# Fitting a nanobody to a RelE/ParE family toxin

The surface covered by this nanobody is a patch of β-strand bordered by loops and a C-terminal helix, where aromatic and aliphatic side chains lie among acidic ones. It belongs to a RelE/ParE family toxin from a type II toxin-antitoxin system of Robertmurraya.

Target sequence: MEKILKQTEKKNKHLYSELIKKRQEIVNDPLIGTKLKGDLKEFRSLDFKFKGHELRICYAYYQEDNHVVFLYAGTRENFYDEVKRYVNR

Starting nanobody: EVQLVESGGGLVQAGESLRLSCAASGSTSGSLYWGWYRQPPGKQREGVAAIFIDGSTRYAESVKGRFAISKANAKNTVYLQMNSLRPEDTAVYYCKVALLGAKYWGQGTQVTVSS

Predicted structure:
């Protein structure tokens, strides 16, 4: 997640700001995202639009610790594969 | 299938340090969570330290600044560095790992801190 934020901050300050806002929304209400299916069922995603593009944030919510970890943000294309790559790194 | 083996426990004097190790057999690729827990004599098991999938850490208030959790991915091993040990740190220490679809616990290692 941090690499994506660094790249976004350099290239598109408005998208960066929106990503930070969405992350805060998730921190305030970790159950807002939809659980993923299959072998990624431990994770959630929150879908949103920004300037006509559909974006997704993938995160894990550790309920016992009340802790959120952000895994990936990007478009729907290759989303599942990108999340799997991060988890298996 | 993963098995966890804790080591590094023992008897030490107050103020000394110990380093616990938790070695996993099998693949821990895709680990969501590694944690250290402890069960003091006659008390319930309590969380001590955790390291999450992004590498962030959390600690119980009673151990902040004294204990440090770390992970060696190449060795499938997580560590707990325990500094400035106190008699109240006396407990059986357990390692836990959560993978996609499963959680695993170790058998525990005894840490005894005498004054």
């Amino acid at each position: 997640m941090e690499k994506i934020l660094k790249q976004t901050e350099k290239k598109n300050k408005h998208l960066y700001s929106e990503l930070i806002k969405k992350r805060q929304e998730i921190v305030n209400d970790p159950l807002i995202g939809t659980k993923l299916k299959g072998d990624l069922k431990e994770f959630r995603s929150l879908d949103f639009k920004f300037k006509g593009h559909e974006l997704r944030i993938c995160y894990a919510y550790y309920q016992e610790d009340n802790h959120v970890v952000f895994l990936y943000a990007g478009t729907r294309e290759n989303f599942y594969d990108e999340v799997k790559r991060y988890v298996n790194r | 299938e993963v098995q966890l083996v804790e080591s590094g426990g023992g008897l030490v004097q107050a103020g000394e340090s110990l380093r616990l190790s938790c070695a996993a057999s099998g693949s821990t690729s895709g680990s969501l969570y590694w944690g250290w827990y402890r069960q003091p004599p006659g008390k319930q098991r309590e969380g001590v330290a955790a390291i999450f999938i992004d590498g962030s850490t959390r600690y119980a208030e009673s151990v902040k600044g004294r204990f440090a959790i770390s992970k060696a991915n190449a060795k499938n091993t997580v560590y707990l560095q325990m500094n400035s040990l106190r008699p109240e740190d006396t407990a059986v220490y357990y390692c836990k790992v959560a993978l996609l679809g499963a959680k695993y616990w170790g058998q525990g290692t005894q840490v005894t801190v005498s004054s």

Numbering runs sequentially along each chain and follows no antibody scheme. All structures and binding changes here come from computation, not measurement. Each mutant is made from the running best and compared with it.

## 1. Position 52

With leucine in place of Phe52 in CDR2, the complex is predicted to be more tightly bound. Phenylalanine touches target Tyr62, Asp65, His67 and Val69, whereas leucine keeps only the last two. The smaller side chain may let its neighbours settle, since binder Tyr33 now reaches His67 and hydrogen-bonds to Asp65. Leu52 is carried forward.

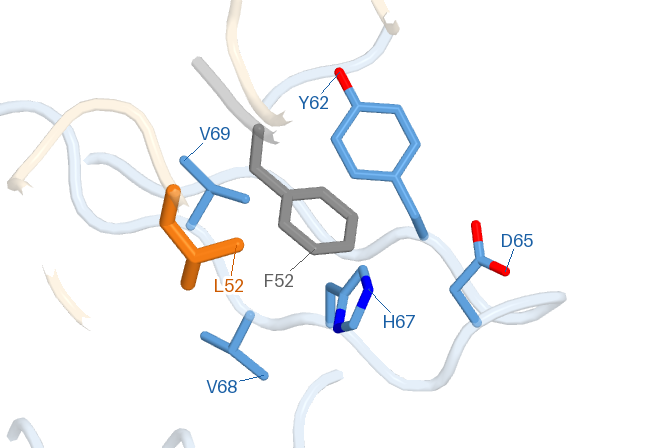
Leucine (new, orange) in place of Phe52 (old, gray), with target Tyr62, Asp65, His67 and Val69 (blue). These views use one predicted model apiece and draw its polar contacts as dashes; the text goes by what most predictions agree on, which may be fewer bonds.

## 2. Position 53

With tyrosine in place of Ile53 in CDR2, the complex is expected to form far less readily. Isoleucine rests against Tyr86 of the target helix, but the mutant has no reliable pose. A long, rigid ring may not fit the space that suits a compact branched chain. Ile53 stays.

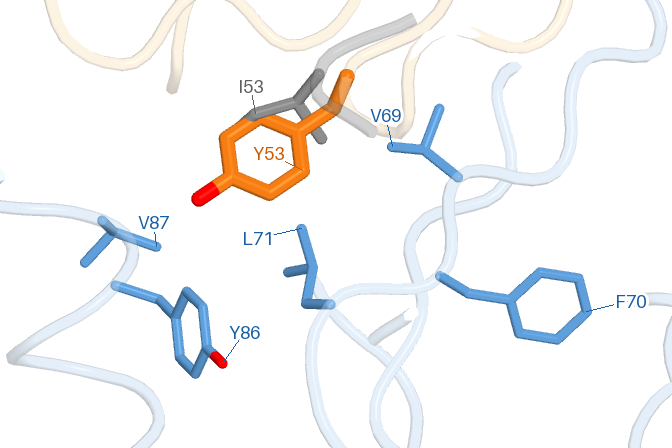
Tyrosine in place of Ile53, with target Val69, Leu71, Tyr86 and Val87.

## 3. Position 99

Tyrosine in place of Leu99 in CDR3 pushes predicted binding sharply downward. Leucine only grazes target Glu42, and the mutant cannot be placed with confidence, so the contacts do not explain the loss. The ring might disturb the loop itself. Leu99 stays.

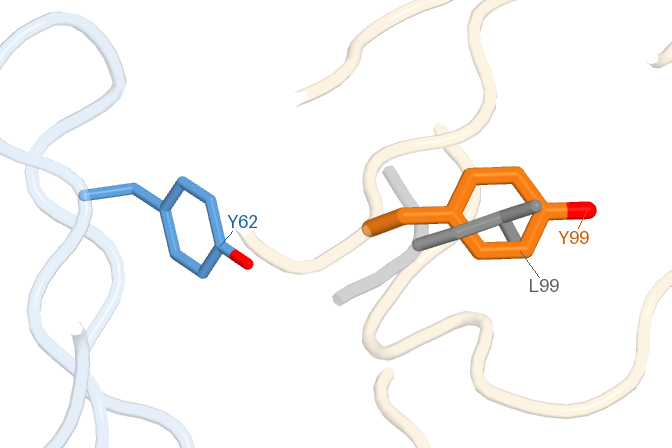
Tyrosine in place of Leu99, with target Tyr62.

## 4. Position 58

Glutamine in place of Arg58 in CDR2 yields a much looser binder in the prediction. Arginine lies against target His67, and no dependable pose emerges with glutamine. The shorter, neutral side chain may be unable to cover the histidine ring as arginine does. Arg58 stays.

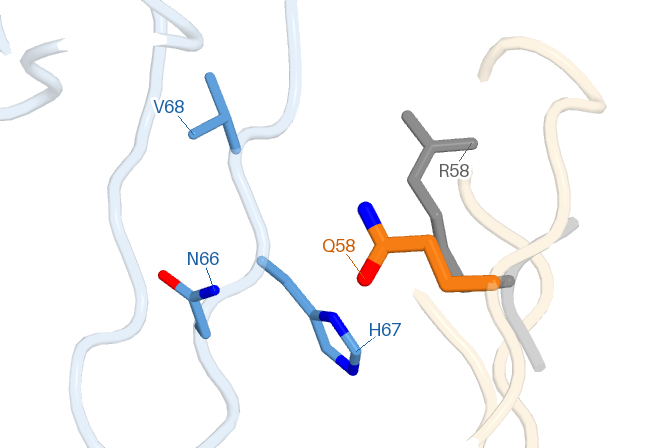
Glutamine in place of Arg58, with target Asn66, His67 and Val68.

## 5. Position 33

For phenylalanine in place of Tyr33 in CDR1, the computed outcome is positive for binding. The ring still meets target Tyr62, Asp65 and His67, but without its hydroxyl it cannot hydrogen-bond to Asp65. Salt bridges from binder Lys96 and Lys103 to target Glu64 also disappear. These losses do not explain the gain, though they suggest that the ring matters more than the hydroxyl. Phe33 is carried forward.

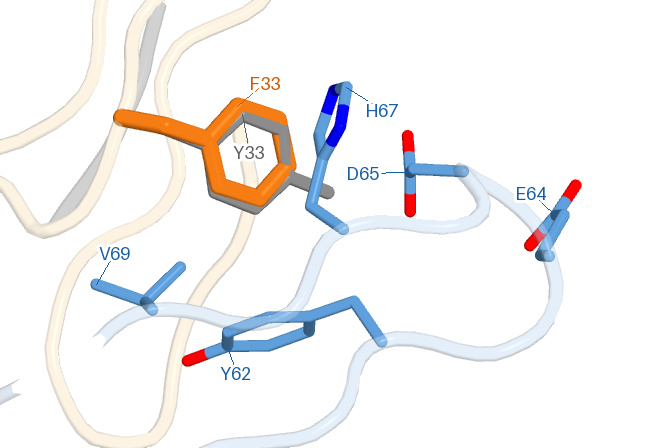
Phenylalanine in place of Tyr33, with target Tyr62, Glu64, Asp65 and His67.

## 6. Position 29

With lysine in place of Ser29 in CDR1, predicted affinity goes up. Serine barely reaches the target's C-terminus. Lysine lies along target Asn88 and Arg89 and hydrogen-bonds to the Asn88 backbone, so its greater reach is a plausible cause. Lys29 is carried forward.

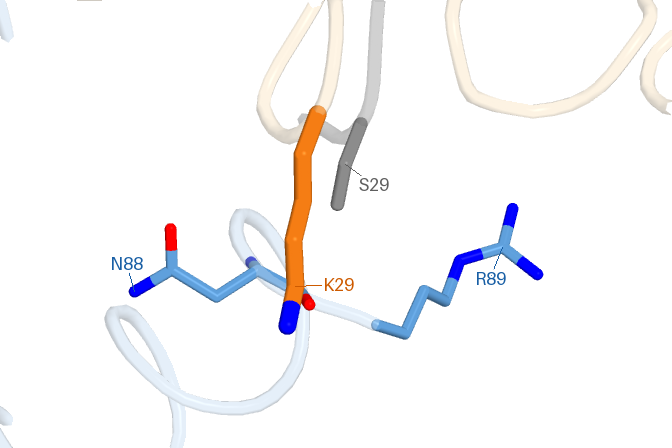
Lysine in place of Ser29, with target Asn88 and Arg89.

## 7. Positions 30, 31, 99 and 100

With alanine in place of Gly30, isoleucine in place of Ser31, valine in place of Leu99 and histidine in place of Leu100, the modelled complex seems more tightly bound.

In CDR1, Ala30 keeps the main-chain hydrogen bond to target Val87 and adds packing against it. In CDR3, Leu100 touches only target Glu42 and Phe43. His100 also reaches Leu40 and Val87, and hydrogen-bonds to Glu42 and the Asp39 backbone. A ring with polar nitrogens seems well matched to this partly acidic, partly hydrophobic spot.

Ile31 and Val99 make little or no contact, and Lys29 loses its hold on target Asn88. No single substitution can be credited, and all four are carried forward.

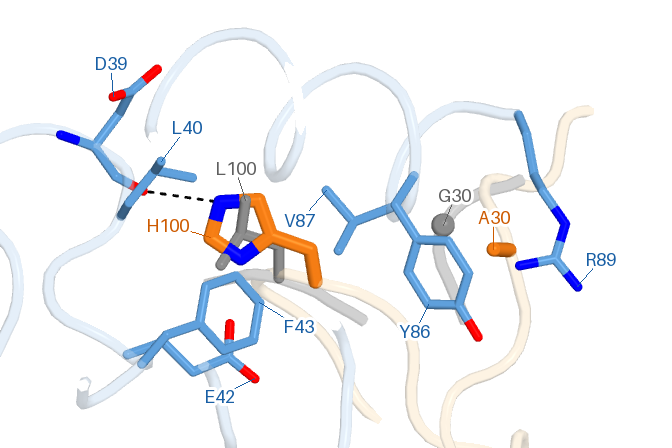
Histidine in place of Leu100 and alanine in place of Gly30, with target Asp39, Leu40, Glu42, Phe43 and Val87.

## 8. Positions 29, 30, 52 and 100

With serine in place of Lys29, glycine in place of Ala30, phenylalanine in place of Leu52 and isoleucine in place of His100, the complex is expected to form less readily.

The nanobody shifts. Ser29 has no stable contact, and Gly30 lacks the hydrogen bond to target Val87. Ile100 touches target Phe43 and Val87 but cannot supply histidine's hydrogen bonds. Phe52 regains target Tyr62 and Asp65, while binder Phe33 loses Asp65 and His67, hinting that the two rings compete for space. The causes cannot be separated, and the running best stands.

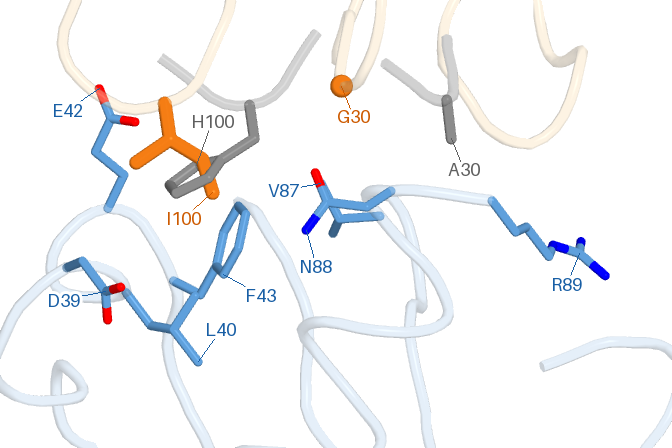
Isoleucine in place of His100 and glycine in place of Ala30, with target Asp39, Glu42, Phe43 and Val87.

## 9. Positions 32, 52, 54 and 100

Together, arginine in place of Leu32, tyrosine in place of Leu52, asparagine in place of Asp54 and asparagine in place of His100 push predicted binding steeply downward.

The pose moves and new bonds form: Arg32 pairs with target Glu42 and bonds to the Asp39 backbone, while Tyr52 bonds to target Asp65. However, Asn54 lacks aspartate's salt bridge to target Arg23, Asn100 leaves the hydrophobic residues that histidine covers, and Ala30 releases target Val87. The new polar contacts apparently cannot make up for those displaced. None of these substitutions is kept.

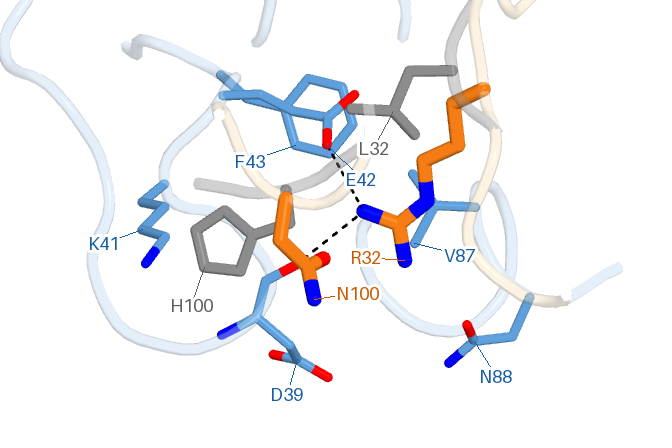
Asparagine in place of His100 and arginine in place of Leu32, with target Asp39, Lys41, Glu42 and Phe43, the old binder laid onto the new pose.

## 10. Positions 30, 33, 52 and 54

Phenylalanine in place of Ala30, arginine in place of Phe33, threonine in place of Leu52 and tyrosine in place of Asp54 yield a far looser binder in the prediction. No trustworthy pose remains. The set alters the contact with target Val87, the hydrophobic cover over His67 and the salt bridge to Arg23 all at once, so blame cannot be assigned. The running best stands.

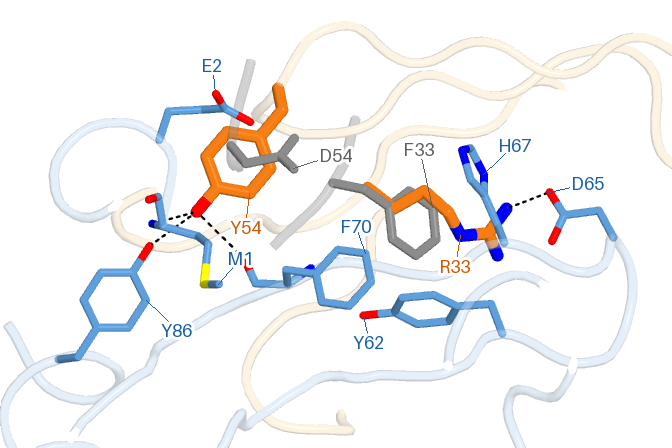
Arginine in place of Phe33 and tyrosine in place of Asp54, with target Glu2, Tyr62, Asp65 and His67.

## 11. Position 33

For tryptophan in place of Phe33, the computed outcome is about flat for binding. The larger ring keeps target Tyr62, Asp65 and His67 and adds Val69, while binder Ala50 loses His67. There seems to be room for extra bulk but no clear benefit from it. Phe33 stays.

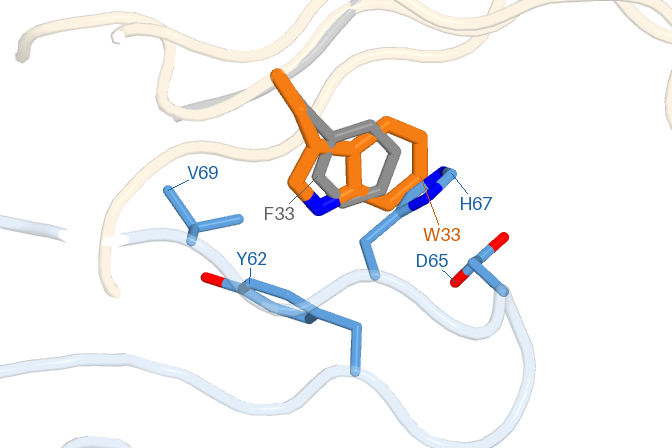
Tryptophan in place of Phe33, with target Tyr62, Asp65, His67 and Val69.

## 12. Position 32

With isoleucine in place of Leu32 in CDR1, predicted affinity is essentially level. Both isomers touch target Phe43, and isoleucine adds Tyr62 and Val69. Elsewhere, binder Asp54 loses its salt bridge and His100 loses target Leu40, so gains and losses may cancel. Leu32 stays.

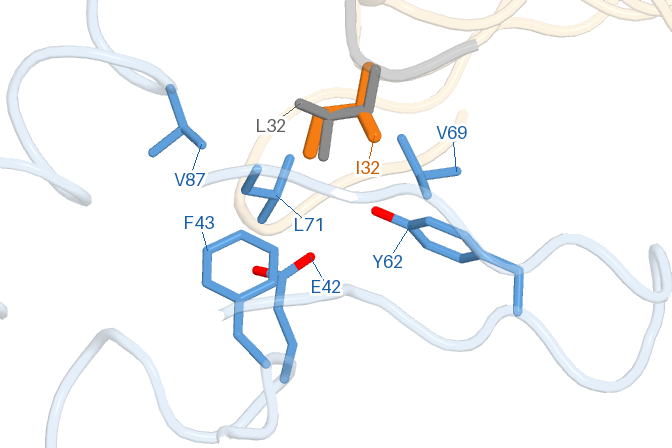
Isoleucine in place of Leu32, with target Phe43, Tyr62 and Val69.

## 13. Position 53

With lysine in place of Ile53, the modelled complex seems more loosely bound. Both side chains lie against target Tyr86, so the contacts alone do not explain the decline. A flexible, charged chain probably suits this hydrophobic spot less well. Ile53 stays.

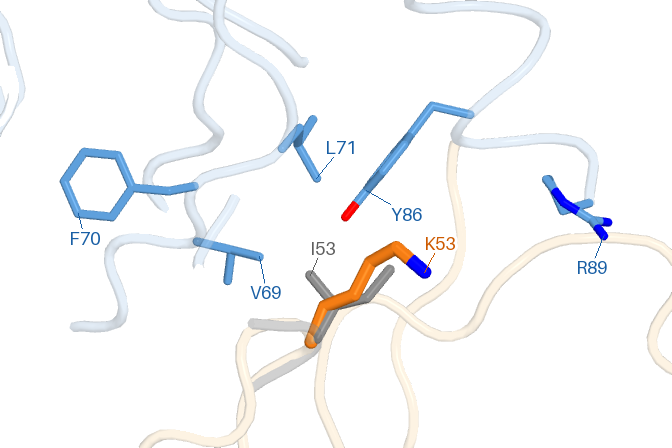
Lysine in place of Ile53, with target Val69, Leu71, Tyr86 and Arg89.

## 14. Position 32

With tyrosine in place of Leu32, the complex is expected to form much less readily. Leucine sits against target Phe43, whereas the mutant has no credible pose. Since isoleucine is tolerated, tyrosine's size or polar tip is the likely difficulty. Leu32 stays.

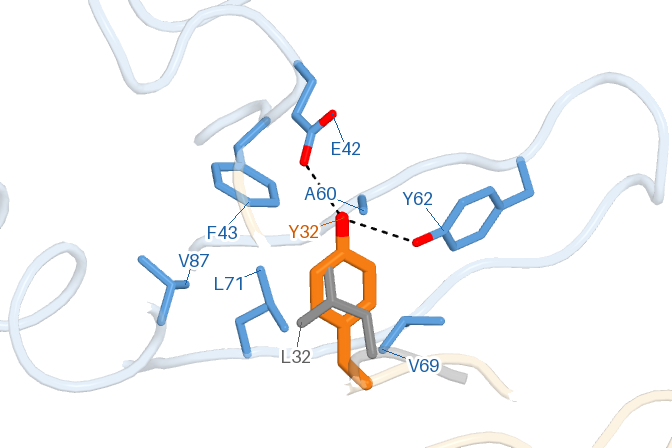
Tyrosine in place of Leu32, with target Glu42, Phe43, Tyr62 and Val69.

## 15. Position 33

Histidine in place of Phe33 drives predicted binding far downward. Phenylalanine's packing against target Tyr62, Asp65 and His67 gives way to an uncertain pose. Tyrosine, phenylalanine and tryptophan are all accommodated here, which suggests that histidine's ring is too small or too polar. Phe33 stays.

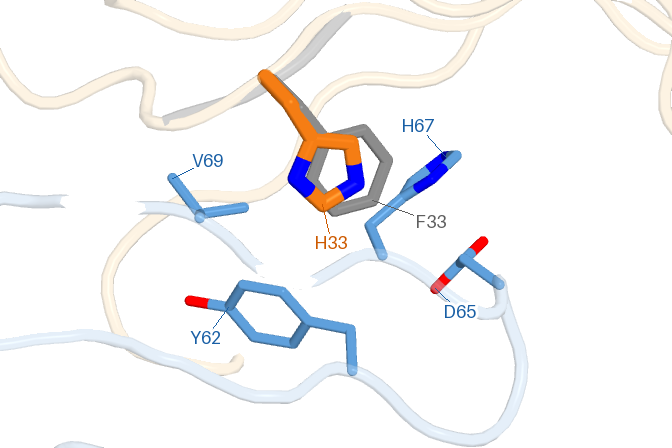
Histidine in place of Phe33, with target Tyr62, Asp65 and His67, the mutant laid onto the earlier design's pose.

## 16. Position 103

Histidine in place of Lys103 in CDR3 yields a binder predicted to be about equivalent to the running best. Contact with target Tyr62 survives, but the salt bridge to Asp65 does not. That bridge may be dispensable because binder Lys96 also pairs with Asp65 in the running best. Lys103 stays.

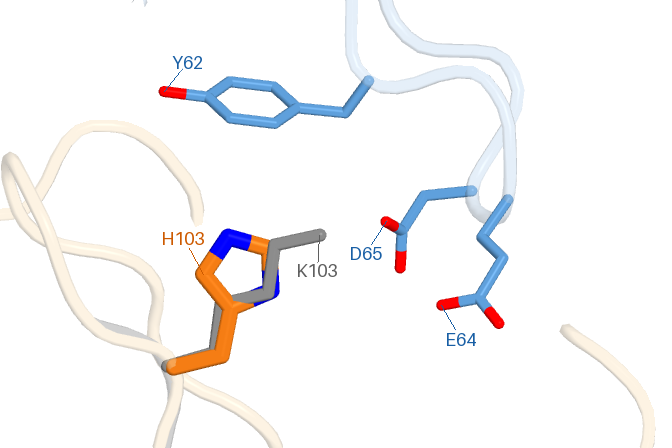
Histidine in place of Lys103, with target Tyr62, Glu64 and Asp65.

## What the target asks of a binder

The best design overall is mutant 7, which carries Lys29, Ala30, Ile31, Phe33, Leu52, Val99 and His100. Its interface is modelled with confidence, and it is predicted to bind far better than the starting nanobody.

Final nanobody: EVQLVESGGGLVQAGESLRLSCAASGSTKAILFWGWYRQPPGKQREGVAAILIDGSTRYAESVKGRFAISKANAKNTVYLQMNSLRPEDTAVYYCKVAVHGAKYWGQGTQVTVSS

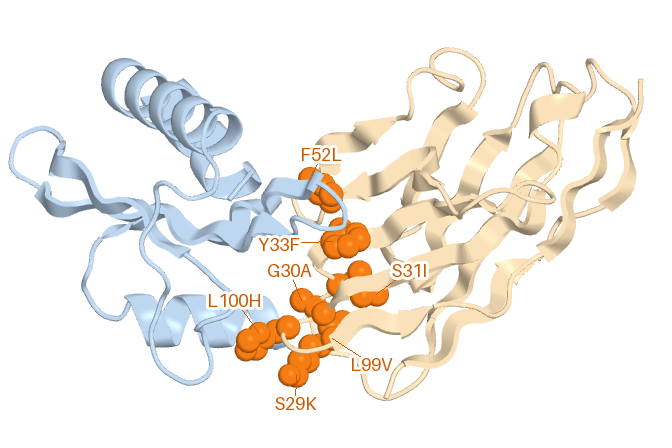
The whole final complex, with the target pale blue, the binder pale orange and side chains that differ from the start as orange spheres.

Over target Tyr62, Asp65, His67 and Val69, the predictions favor phenylalanine or tryptophan at binder position 33, leucine over phenylalanine at 52, and arginine at 58. They favor medium-sized aliphatic side chains at 32, against target Phe43, and at 53, against target Tyr86.

Around this core, the favored design has Ala30 bonded through its backbone to target Val87, and His100 combining packing with hydrogen bonds to target Asp39 and Glu42. Binder Asp54 pairs with target Arg23, while Tyr37 and Lys96 engage target Asp65, although none of these five binder residues is varied alone. Lysine is preferred to serine at 29, even though its contacts do not persist.

The predictions argue against tyrosine at 32, 53 or 99, histidine at 33, lysine at 53 and glutamine at 58. They favor a well-fitted hydrophobic core with polar bonds at its edge, and give no assured reward for extra bulk or extra contacts.